# Fitting an antibody to a YodL-like protein

A tyrosine sits on a helix of the YodL-like protein from Bacillaceae, with acidic residues, a phenylalanine and an arginine for neighbours. This mix of rings and charges is our target, and the binder is an antibody Fv. All structures and outcomes here are computed predictions, and none comes from an experiment.

Target sequence: MSHPLTITSKRRTIETQGYDITLLQTPRIGQKKGYRSVYRLNVDAACHDEAMYEVFRRFNVKELMPKDTEARYIRTGDILYFDEGLEGMTYYRLQPEGWKKIGRVHVR

Starting Fv: VH: QVQLVQSGAEVKKPGASVKVSCKASGYTLTGSVINWVRQAPGQGLEWMGDIMFYYGVTQYDKKFQGRVTMTRDTSISTAYMELSRLRSDDTAVYYCARINLRSPDWYTLDVWGQGTTVTVSS VL: DIQMTQSPSFLSASVGDRVTITCRASQGTDEFLAWYQQKPEKAPKRLIYAASSLASGVPSRFSGSGSGTEFTLTISSLQPEDFATYYCQQLGGSPWTFGQGTKLEIK

Here is the predicted structure of the unmutated complex.
């Protein structure tokens, strides 16, 4: 979904792109494996950090939470997976210090 | 050293608008979310809204929806908050404060501006 | 909206005392809670993030604990410079609301 600030070359604009993001959560808080895709969405943003903040924001408002999924509010241990096609795949896990890029091998 | 420097005090009449600026000193705001928080005399802190600095996307507390506009100018590392149709109970100190997206610390406010006093009186 | 209620609203204590300030959320916020200190005529300063993590440069006499709906800020040995108002802020659901504040006065 394109951002409204992505406009013609006639005006100075902020370059954004759509990010294809999947939220992965374990069935119960604190589990170290058994991650499942609980929701997939597209977010327009300028970079991964902005996209991750928007996902965090959306999954902390009851009215924005998807109704037909097992998703819960985002918390420590949850993973965001960015599928960028030819640009590759990136996984971030939320830790007390913030989102940390991790290898796919750590997604169990 | 990162600082947020705000514009000076304002005295306004009811019905007017005020626009407060918040400029980064010593870095750019590209990786930041700028929050606006106000504090009426003798009262607590009240979150008003925020803006993702690079992208320009905003969210507002519904109490201010329709009266507040948050903007930014990326070329001068400055964020703005404009509050319209001012009332006497909008008299407050207005703060900007930042969330650092690269080190979010659970998206807490690590750097605060010095505050801008806005007085609304007849 | 998630409401944050601090107690007590006002506290008077002596230098050297152990002081405890409590913040209660109307809905669970996990560890998404911060504590701020504000001295008169000054901007707030972050003390604690993620409920219990001490911000850089903050003296070790400050500590935070709690999860979910109940959170506590503790000052283990009160110093004269700790005279201030303390605020919690929840970050578990927008809008990012603050508690009403606890004014700490030194006897």
């Amino acid at each position: 979904m394109s951002h409204p600030l992505t406009i013609t070359s006639k005006r100075r604009t902020i370059e954004t792109q759509g990010y294809d993001i999947t939220l992965l959560q374990t069935p119960r808080i604190g589990q170290k494996k058994g991650y499942r895709s609980v929701y997939r969405l597209n977010v327009d943003a300028a970079c991964h950090d902005e996209a991750m903040y928007e996902v965090f924001r959306r999954f902390n408002v009851k009215e924005l939470m998807p109704k037909d999924t097992e998703a819960r509010y985002i918390r420590t241990g949850d993973i965001l997976y960015f599928d960028e096609g030819l640009e590759g795949m990136t996984y971030y896990r939320l830790q007390p210090e913030g989102w940390k890029k991790i290898g796919r091998v750590h997604v169990r | 050293q990162v600082q947020l420097v705000q514009s000076g005090a304002e005295v306004k009449k009811p019905g007017a608008s005020v626009k407060v600026s918040c400029k980064a000193s010593g870095y750019t705001l590209t990786g930041s979310v700028i929050n606006w928080v106000r504090q009426a005399p003798g009262q607590g802190l009240e979150w008003m809204g925020d803006i993702m600095f690079y992208y320009g996307v905003t969210q507002y507390d519904k109490k201010f929806q329709g009266r507040v506009t948050m903007t930014r100018d990326t070329s001068i590392s400055t964020a703005y908050m404009e509050l319209s149709r001012l009332r006497s109970d909008d008299t407050a100190v207005y703060y900007c404060a930042r969330i650092n997206l690269r080190s979010p610390d659970w998206y807490t406010l690590d750097v605060w501006g010095q505050g801008t006093t806005v007085t609304v009186s007849s | 909206d998630i409401q944050m209620t601090q107690s007590p609203s006002f506290l008077s204590a002596s230098v050297g005392d152990r002081v405890t300030i409590t913040c209660r959320a109307s809905q669970g916020t996990d560890e998404f809670l911060a504590w701020y200190q504000q001295k008169p005529e000054k901007a707030p300063k972050r003390l604690i993030y993620a409920a219990s993590s001490l911000a850089s440069g903050v003296p070790s006499r400050f500590s935070g604990s709690g999860s979910g709906t109940e959170f506590t800020l503790t000052i283990s040995s009160l110093q004269p410079e700790d005279f201030a108002t303390y605020y919690c802020q929840q970050l578990g659901g927008s809008p990012w609301t603050f508690g009403q504040g606890t004014k700490l006065e030194i006897k």

Numbering runs sequentially along each chain, without an antibody scheme, making that tyrosine Tyr53. Binder residues are marked heavy or light; all others belong to the target. Each candidate is built from the incumbent, the best design so far, and compared with it.

## 1. Heavy Tyr54Gly and Tyr107Leu

Two tyrosines, in CDR-H2 and CDR-H3, give way to smaller residues. Their contacts are unknown because the starting Fv cannot be placed reliably on the target.

The candidate scores far above the start and becomes the incumbent. Heavy Gly54 grazes target Glu50, and heavy Leu107 rests against Phe56. Removing bulk may let the loops settle, though either mutation could be responsible.

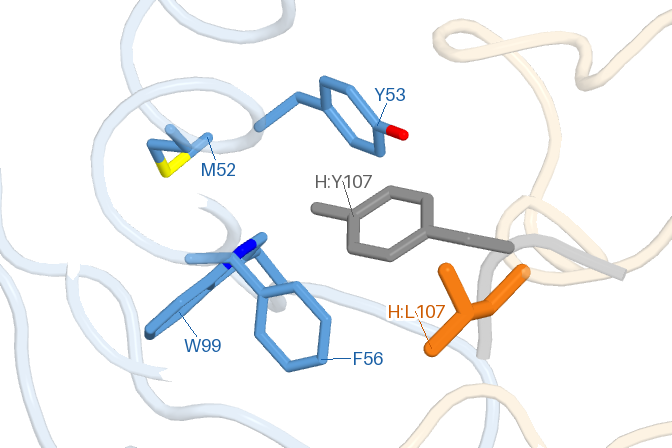
Heavy Tyr107Leu near target Tyr53, Phe56 and Trp99, with the old side chain gray, the new one orange and target residues blue. In every panel, a dashed line is a polar contact in that particular model; the text goes by what most predictions agree on, which may be fewer bonds.

## 2. Heavy Gly54Leu

Leucine replaces the glycine that just reaches target Glu50. Predicted binding is reduced. The leucine meets Ile14, Ala46 and Glu50, but added contact apparently does not repay the loss of glycine's small size or backbone freedom.

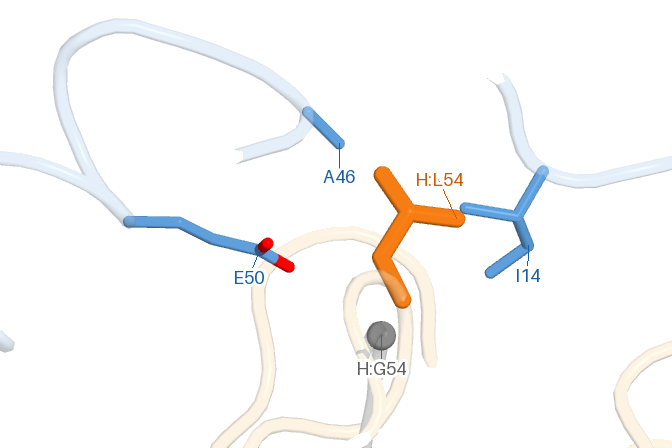
Heavy Gly54Leu beside target Ile14, Ala46 and Glu50.

## 3. Heavy Thr30His

This CDR-H1 threonine brushes target Ile14. With histidine, predicted binding is essentially unchanged, and the incumbent stays. The ring lies against Ile14 and heavy Ser75 reaches Arg12, suggesting that extra contact with this target loop is worth little.

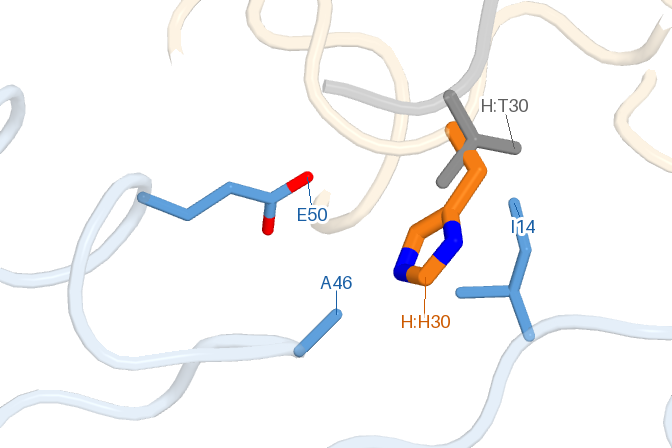
Heavy Thr30His with target Ile14, Ala46 and Glu50.

## 4. Heavy Gly54His

The glycine near target Glu50 now becomes histidine. The candidate comes out behind in the prediction. Histidine only skims Thr16, Ala46 and Glu50, and its result, like leucine's, suggests that this position does best without a side chain.

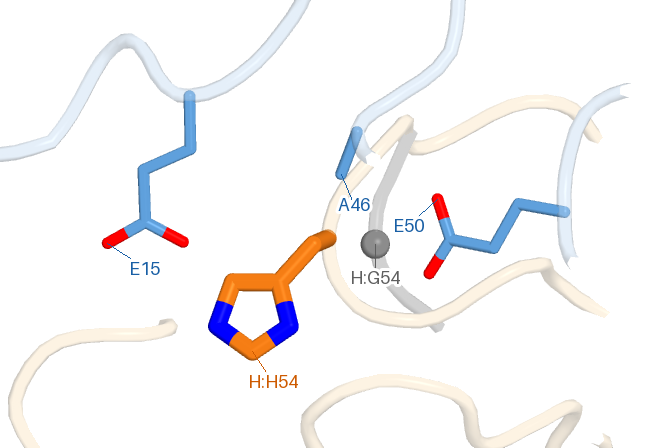
Heavy Gly54His near target Glu15, Ala46 and Glu50.

## 5. Heavy Tyr55Phe and light Ala50Val

Heavy Tyr55 lies across target Thr16, Asp44 and Ala45, while light Ala50 touches Pro96. The pair of mutations is inferior by the score.

Both new residues keep those partners, but heavy Trp106 leaves Tyr53 and gains a hydrogen bond to the Pro96 backbone. The branched valine may nudge CDR-H3, although its effect is not isolated.

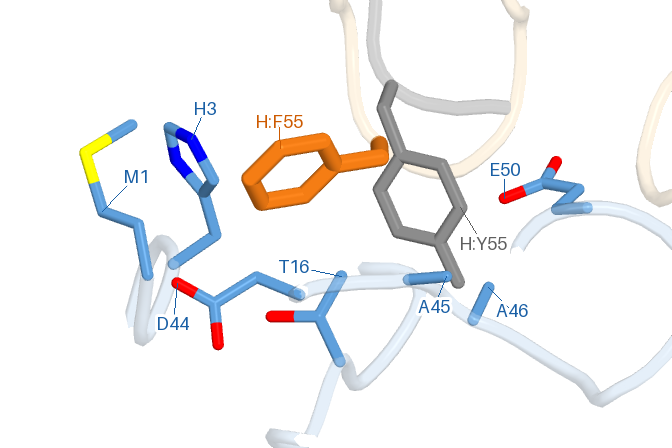
Heavy Tyr55Phe with target Thr16, Asp44, Ala45 and Glu50.

## 6. Heavy Leu101His and Pro104Tyr, light Asp30Ile

Heavy Leu101 nestles against target Asp49, Glu50 and Tyr53, and heavy Pro104 skims Glu97 and Gly98. Light Asp30 contacts Arg75 and hydrogen-bonds to Thr76. The candidate scores about level with the incumbent and is not kept.

The histidine retains only Asp49, the tyrosine grazes Glu97, and the isoleucine finds no lasting partner. New contacts with Tyr53 from heavy Met52, Gln59 and Ile99 may offset these losses.

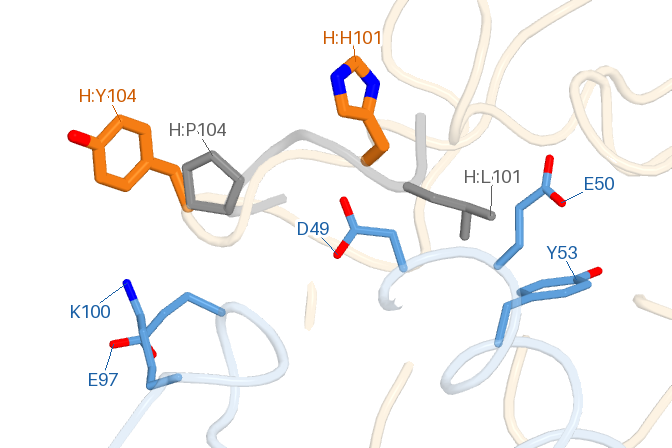
Heavy Leu101His and Pro104Tyr near target Asp49, Glu50, Tyr53 and Glu97.

## 7. Heavy Gly54Tyr and Leu101Asn, light Phe32Asn

Heavy Gly54 and Leu101 both border target Glu50, while light Phe32 sits among Phe56, Thr76, Leu94 and Pro96. This candidate is expected to be a much weaker binder, and it has no dependable placement. Restored bulk at heavy 54 and the exchange of two hydrophobic side chains for polar ones are both plausible causes.

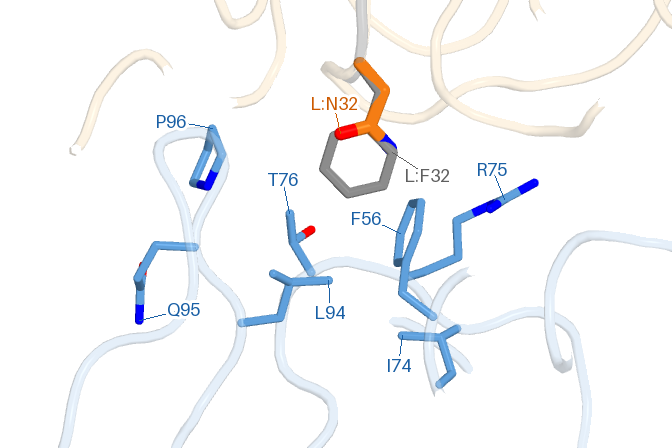
Light Phe32Asn, laid onto the earlier design's pose, near target Phe56, Thr76, Leu94 and Pro96.

## 8. Heavy Trp106Ser, light Asp30Asn and Gly93Tyr

Heavy Trp106 spans target Tyr53, Phe56, Leu94, Gly98 and Trp99. Light Asp30 bonds to Thr76, and light Gly93 just reaches Asn60.

Predicted binding is greatly reduced, leaving no trustworthy complex. Serine cannot fill the space of an indole ring, which makes it a natural suspect, but the light-chain mutations may contribute.

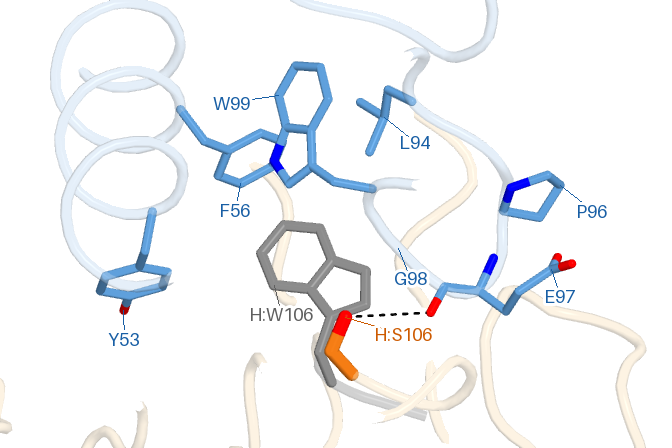
Heavy Trp106Ser among target Tyr53, Phe56, Leu94 and Trp99.

## 9. Heavy Leu101Tyr and light Phe32Gln

The leucine beside target Tyr53 gains a ring, and the phenylalanine beside Phe56 and Leu94 loses one. The result falls far behind in the prediction, with its position on the target uncertain. Tyrosine may crowd the helix, or glutamine may be too polar for a largely hydrophobic patch.

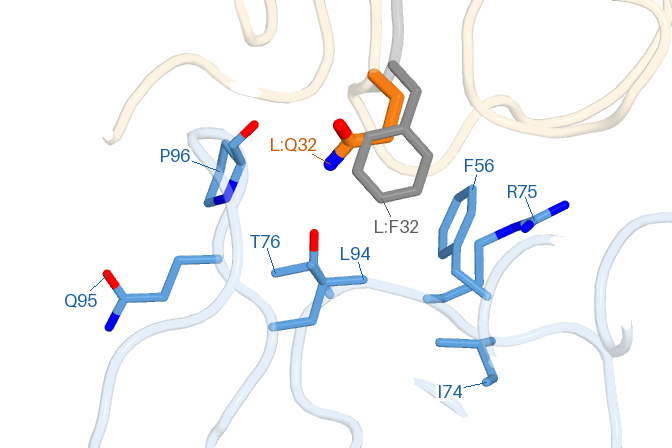
Light Phe32Gln with target Phe56, Thr76, Leu94 and Pro96.

## 10. Heavy Tyr55Arg, light Ala50Asp and Ser94Ile

Heavy Tyr55 covers target Thr16, Asp44 and Ala45, light Ala50 meets Pro96, and light Ser94 shares a backbone hydrogen bond with Asn60.

The candidate scores far below the incumbent and cannot be placed with confidence. Burying aspartate against a proline could be costly, but there are no reliable contacts to separate the three effects.

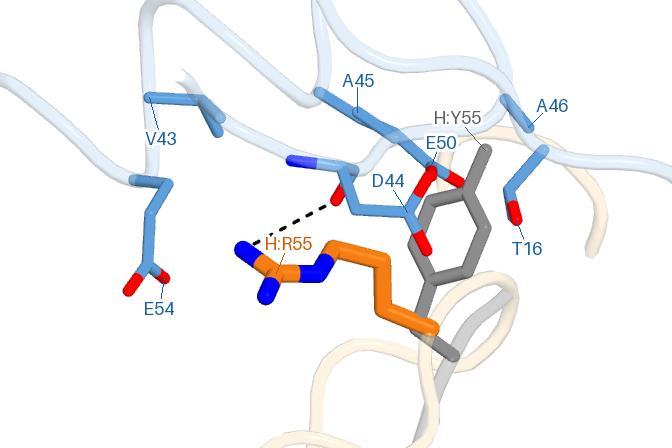
Heavy Tyr55Arg near target Thr16, Asp44, Glu50 and Glu54.

## 11. Heavy Leu101Lys

Lysine brings a positive charge to the position facing target Asp49, Glu50 and Tyr53. Predicted binding drops sharply, and no convincing arrangement remains. Nearby acids are evidently no guarantee that a base will fit: lysine may be too long, or lose too much hydration, where leucine sits comfortably.

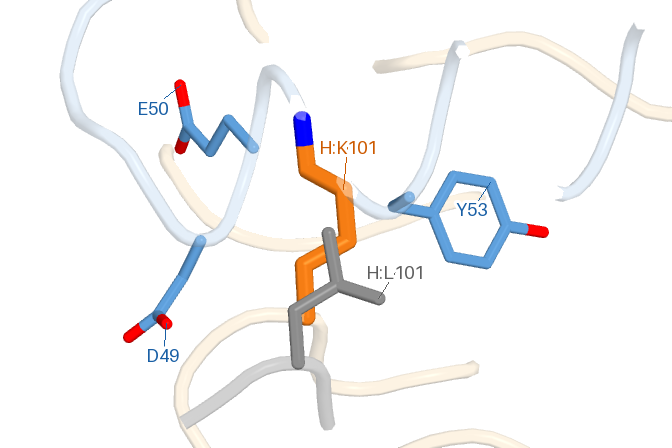
Heavy Leu101Lys beside target Asp49, Glu50 and Tyr53.

## 12. Light Gly92Phe

This CDR-L3 glycine hydrogen-bonds to target Arg75 through its backbone. The phenylalanine version comes out far ahead in the prediction and takes over as incumbent.

Light Phe92 lies against Asn60, Tyr73 and Arg75, and its backbone now bonds to Asn60. The ring probably fills space that glycine leaves empty. Elsewhere, heavy Met52 and Gln59 gain contact with Tyr53, while heavy Lys62 loses a salt bridge to Glu63.

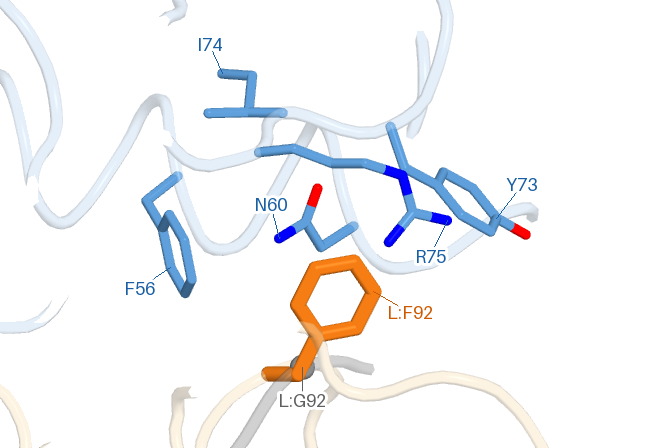
Light Gly92Phe among target Asn60, Tyr73 and Arg75.

## 13. Heavy Met52Asn and light Asp30Tyr

Heavy Met52 stretches along target Glu50, Tyr53 and Glu54, and light Asp30 hydrogen-bonds to Thr76. The candidate is far inferior by the score, with no reliable binding geometry.

Candidate 6 gives up the Thr76 bonds at no net cost, so the shorter, polar asparagine or the bulk of tyrosine seems a likelier explanation than those bonds alone.

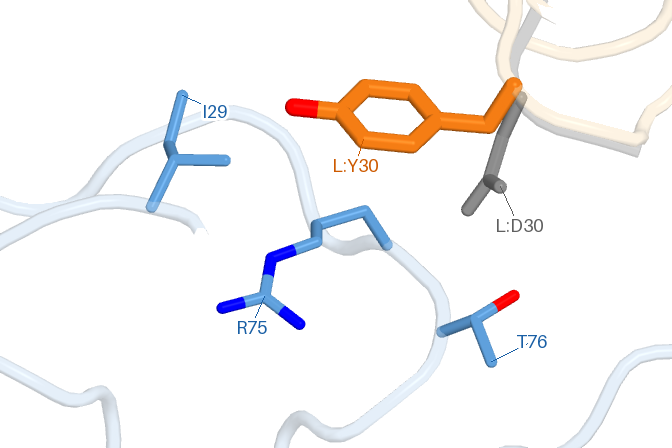
Light Asp30Tyr near target Ile29, Arg75 and Thr76.

## 14. Heavy Tyr55Ser

The tyrosine leans on target Thr16, Asp44 and Ala45, and its backbone bonds to Glu50. Serine leaves predicted binding about the same, so the incumbent holds. An added hydrogen bond to Glu50 may make up for the lost ring contacts.

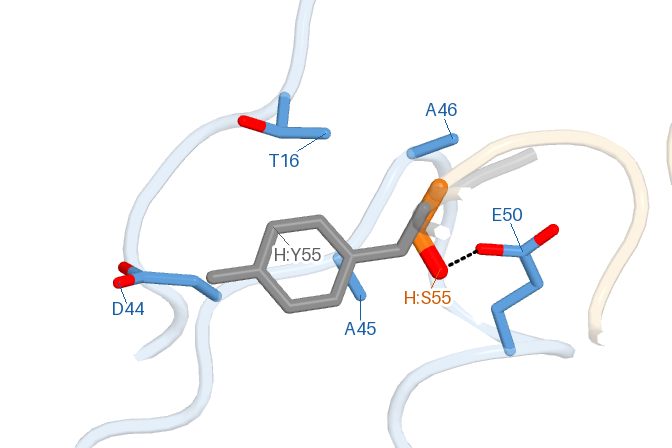
Heavy Tyr55Ser with target Thr16, Asp44, Ala45 and Glu50.

## 15. Heavy Asp50Trp and light Trp96Phe

Both original residues hydrogen-bond to target Tyr53, and light Trp96 also presses against that ring and Arg57. The expected result is a far weaker binder.

Both replacements touch Tyr53, but neither hydrogen-bonds to it. Enclosing a tyrosine hydroxyl while removing its polar partners is probably expensive, and the large heavy Trp50 may add crowding.

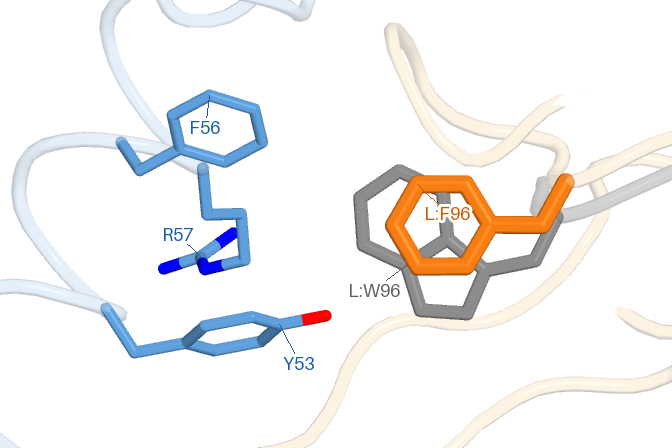
Light Trp96Phe beside target Tyr53, Phe56 and Arg57.

## 16. Heavy Tyr55Ser, Gln59Tyr and Asp105Gly

Heavy Tyr55 covers target Thr16, Asp44 and Ala45, heavy Gln59 bonds to Tyr53, and heavy Asp105 brushes Glu97. Predicted binding is improved, and all three mutations enter the incumbent.

The serine bonds to Glu50, the tyrosine rests on Arg57 and Leu64, and the glycine pairs backbone to backbone with Glu97. Salt bridges form from heavy Asp50 to Arg57 and from heavy Arg102 to Asp49. Since the serine alone is neutral, the gain may come from broader packing, less repulsion near Glu97, or the combination.

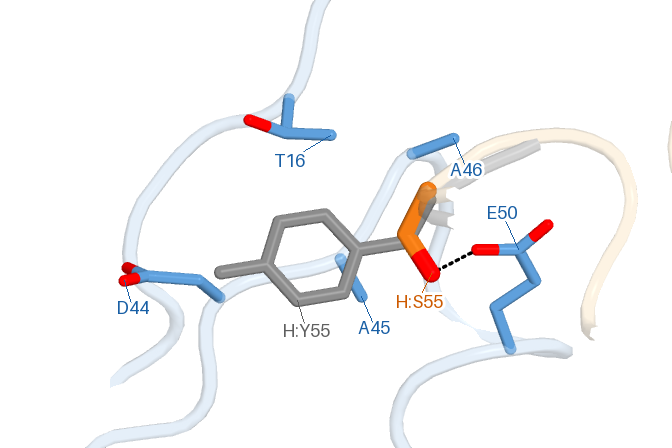
Heavy Tyr55Ser near target Thr16, Asp44, Ala45 and Glu50.

## 17. Heavy Tyr59Asp and Leu107His, light Ala50Arg

Heavy Tyr59 contacts target Arg57 and Leu64, heavy Leu107 meets Tyr53 and Phe56, and light Ala50 touches Pro96. The candidate scores below the incumbent.

The aspartate forms a salt bridge with Arg57 but leaves Leu64, the histidine keeps both aromatic partners, and the arginine bonds to Thr76 and the Pro96 backbone. However, heavy Gly105 and Trp106 lose their backbone bonds to Glu97, and that tryptophan slips off Tyr53. Disturbing CDR-H3 may outweigh the new polar contacts.

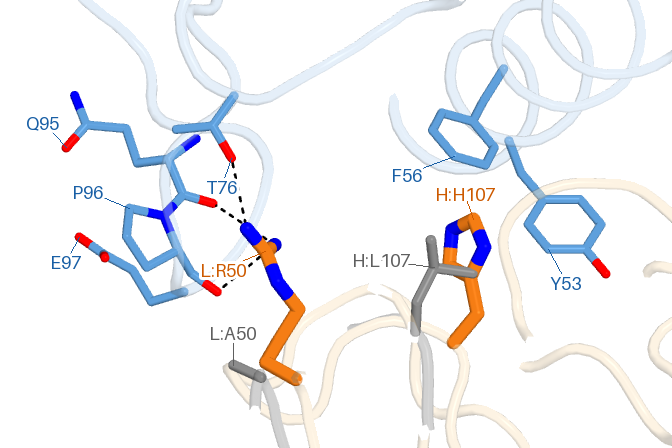
Light Ala50Arg and heavy Leu107His with target Tyr53, Phe56, Thr76 and Pro96.

## What this target wants

Candidate 16 is the best design overall, scoring far above the start with a confidently predicted interface. It carries heavy Tyr54Gly, Tyr55Ser, Gln59Tyr, Asp105Gly and Tyr107Leu, plus light Gly92Phe.

Final Fv: VH: QVQLVQSGAEVKKPGASVKVSCKASGYTLTGSVINWVRQAPGQGLEWMGDIMFGSGVTYYDKKFQGRVTMTRDTSISTAYMELSRLRSDDTAVYYCARINLRSPGWLTLDVWGQGTTVTVSS VL: DIQMTQSPSFLSASVGDRVTITCRASQGTDEFLAWYQQKPEKAPKRLIYAASSLASGVPSRFSGSGSGTEFTLTISSLQPEDFATYYCQQLFGSPWTFGQGTKLEIK

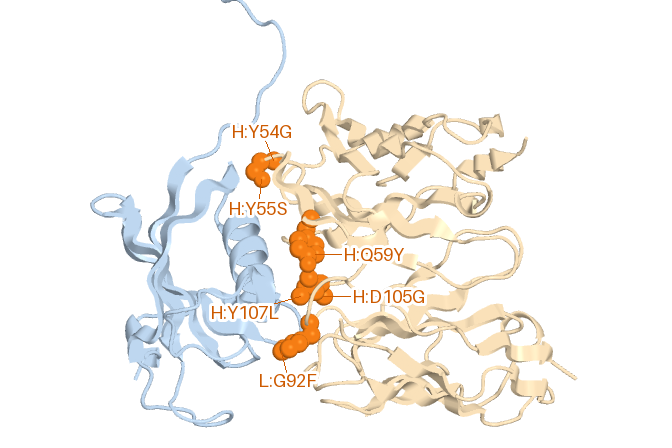
The final complex, with the target pale blue, the binder pale orange and side chains that differ from the start as orange spheres.

The predictions favor surrounding target Tyr53 with hydrophobic side chains, including heavy Met52, Leu101, Trp106 and Leu107, while heavy Asp50 and light Trp96 supply its hydrogen bonds. Aromatic rings suit the neighbouring surfaces: heavy Trp106 and light Phe32 on Phe56 and Leu94, heavy Tyr59 on Arg57 and Leu64, and light Phe92 among Asn60, Tyr73 and Arg75. Of these rings, only the last has its benefit isolated by a single mutation.

They also favor glycine at heavy 54 and accommodate small residues at heavy 55 and 105, which hydrogen-bond to Glu50 and Glu97 respectively. They disfavor bulk at heavy 54 and lysine at heavy 101. On the less certain evidence of combined mutations, they also argue against enlarging light Ala50, putting polar residues in place of light Phe32 or heavy Trp106, and stripping target Tyr53 of its hydrogen-bond partners.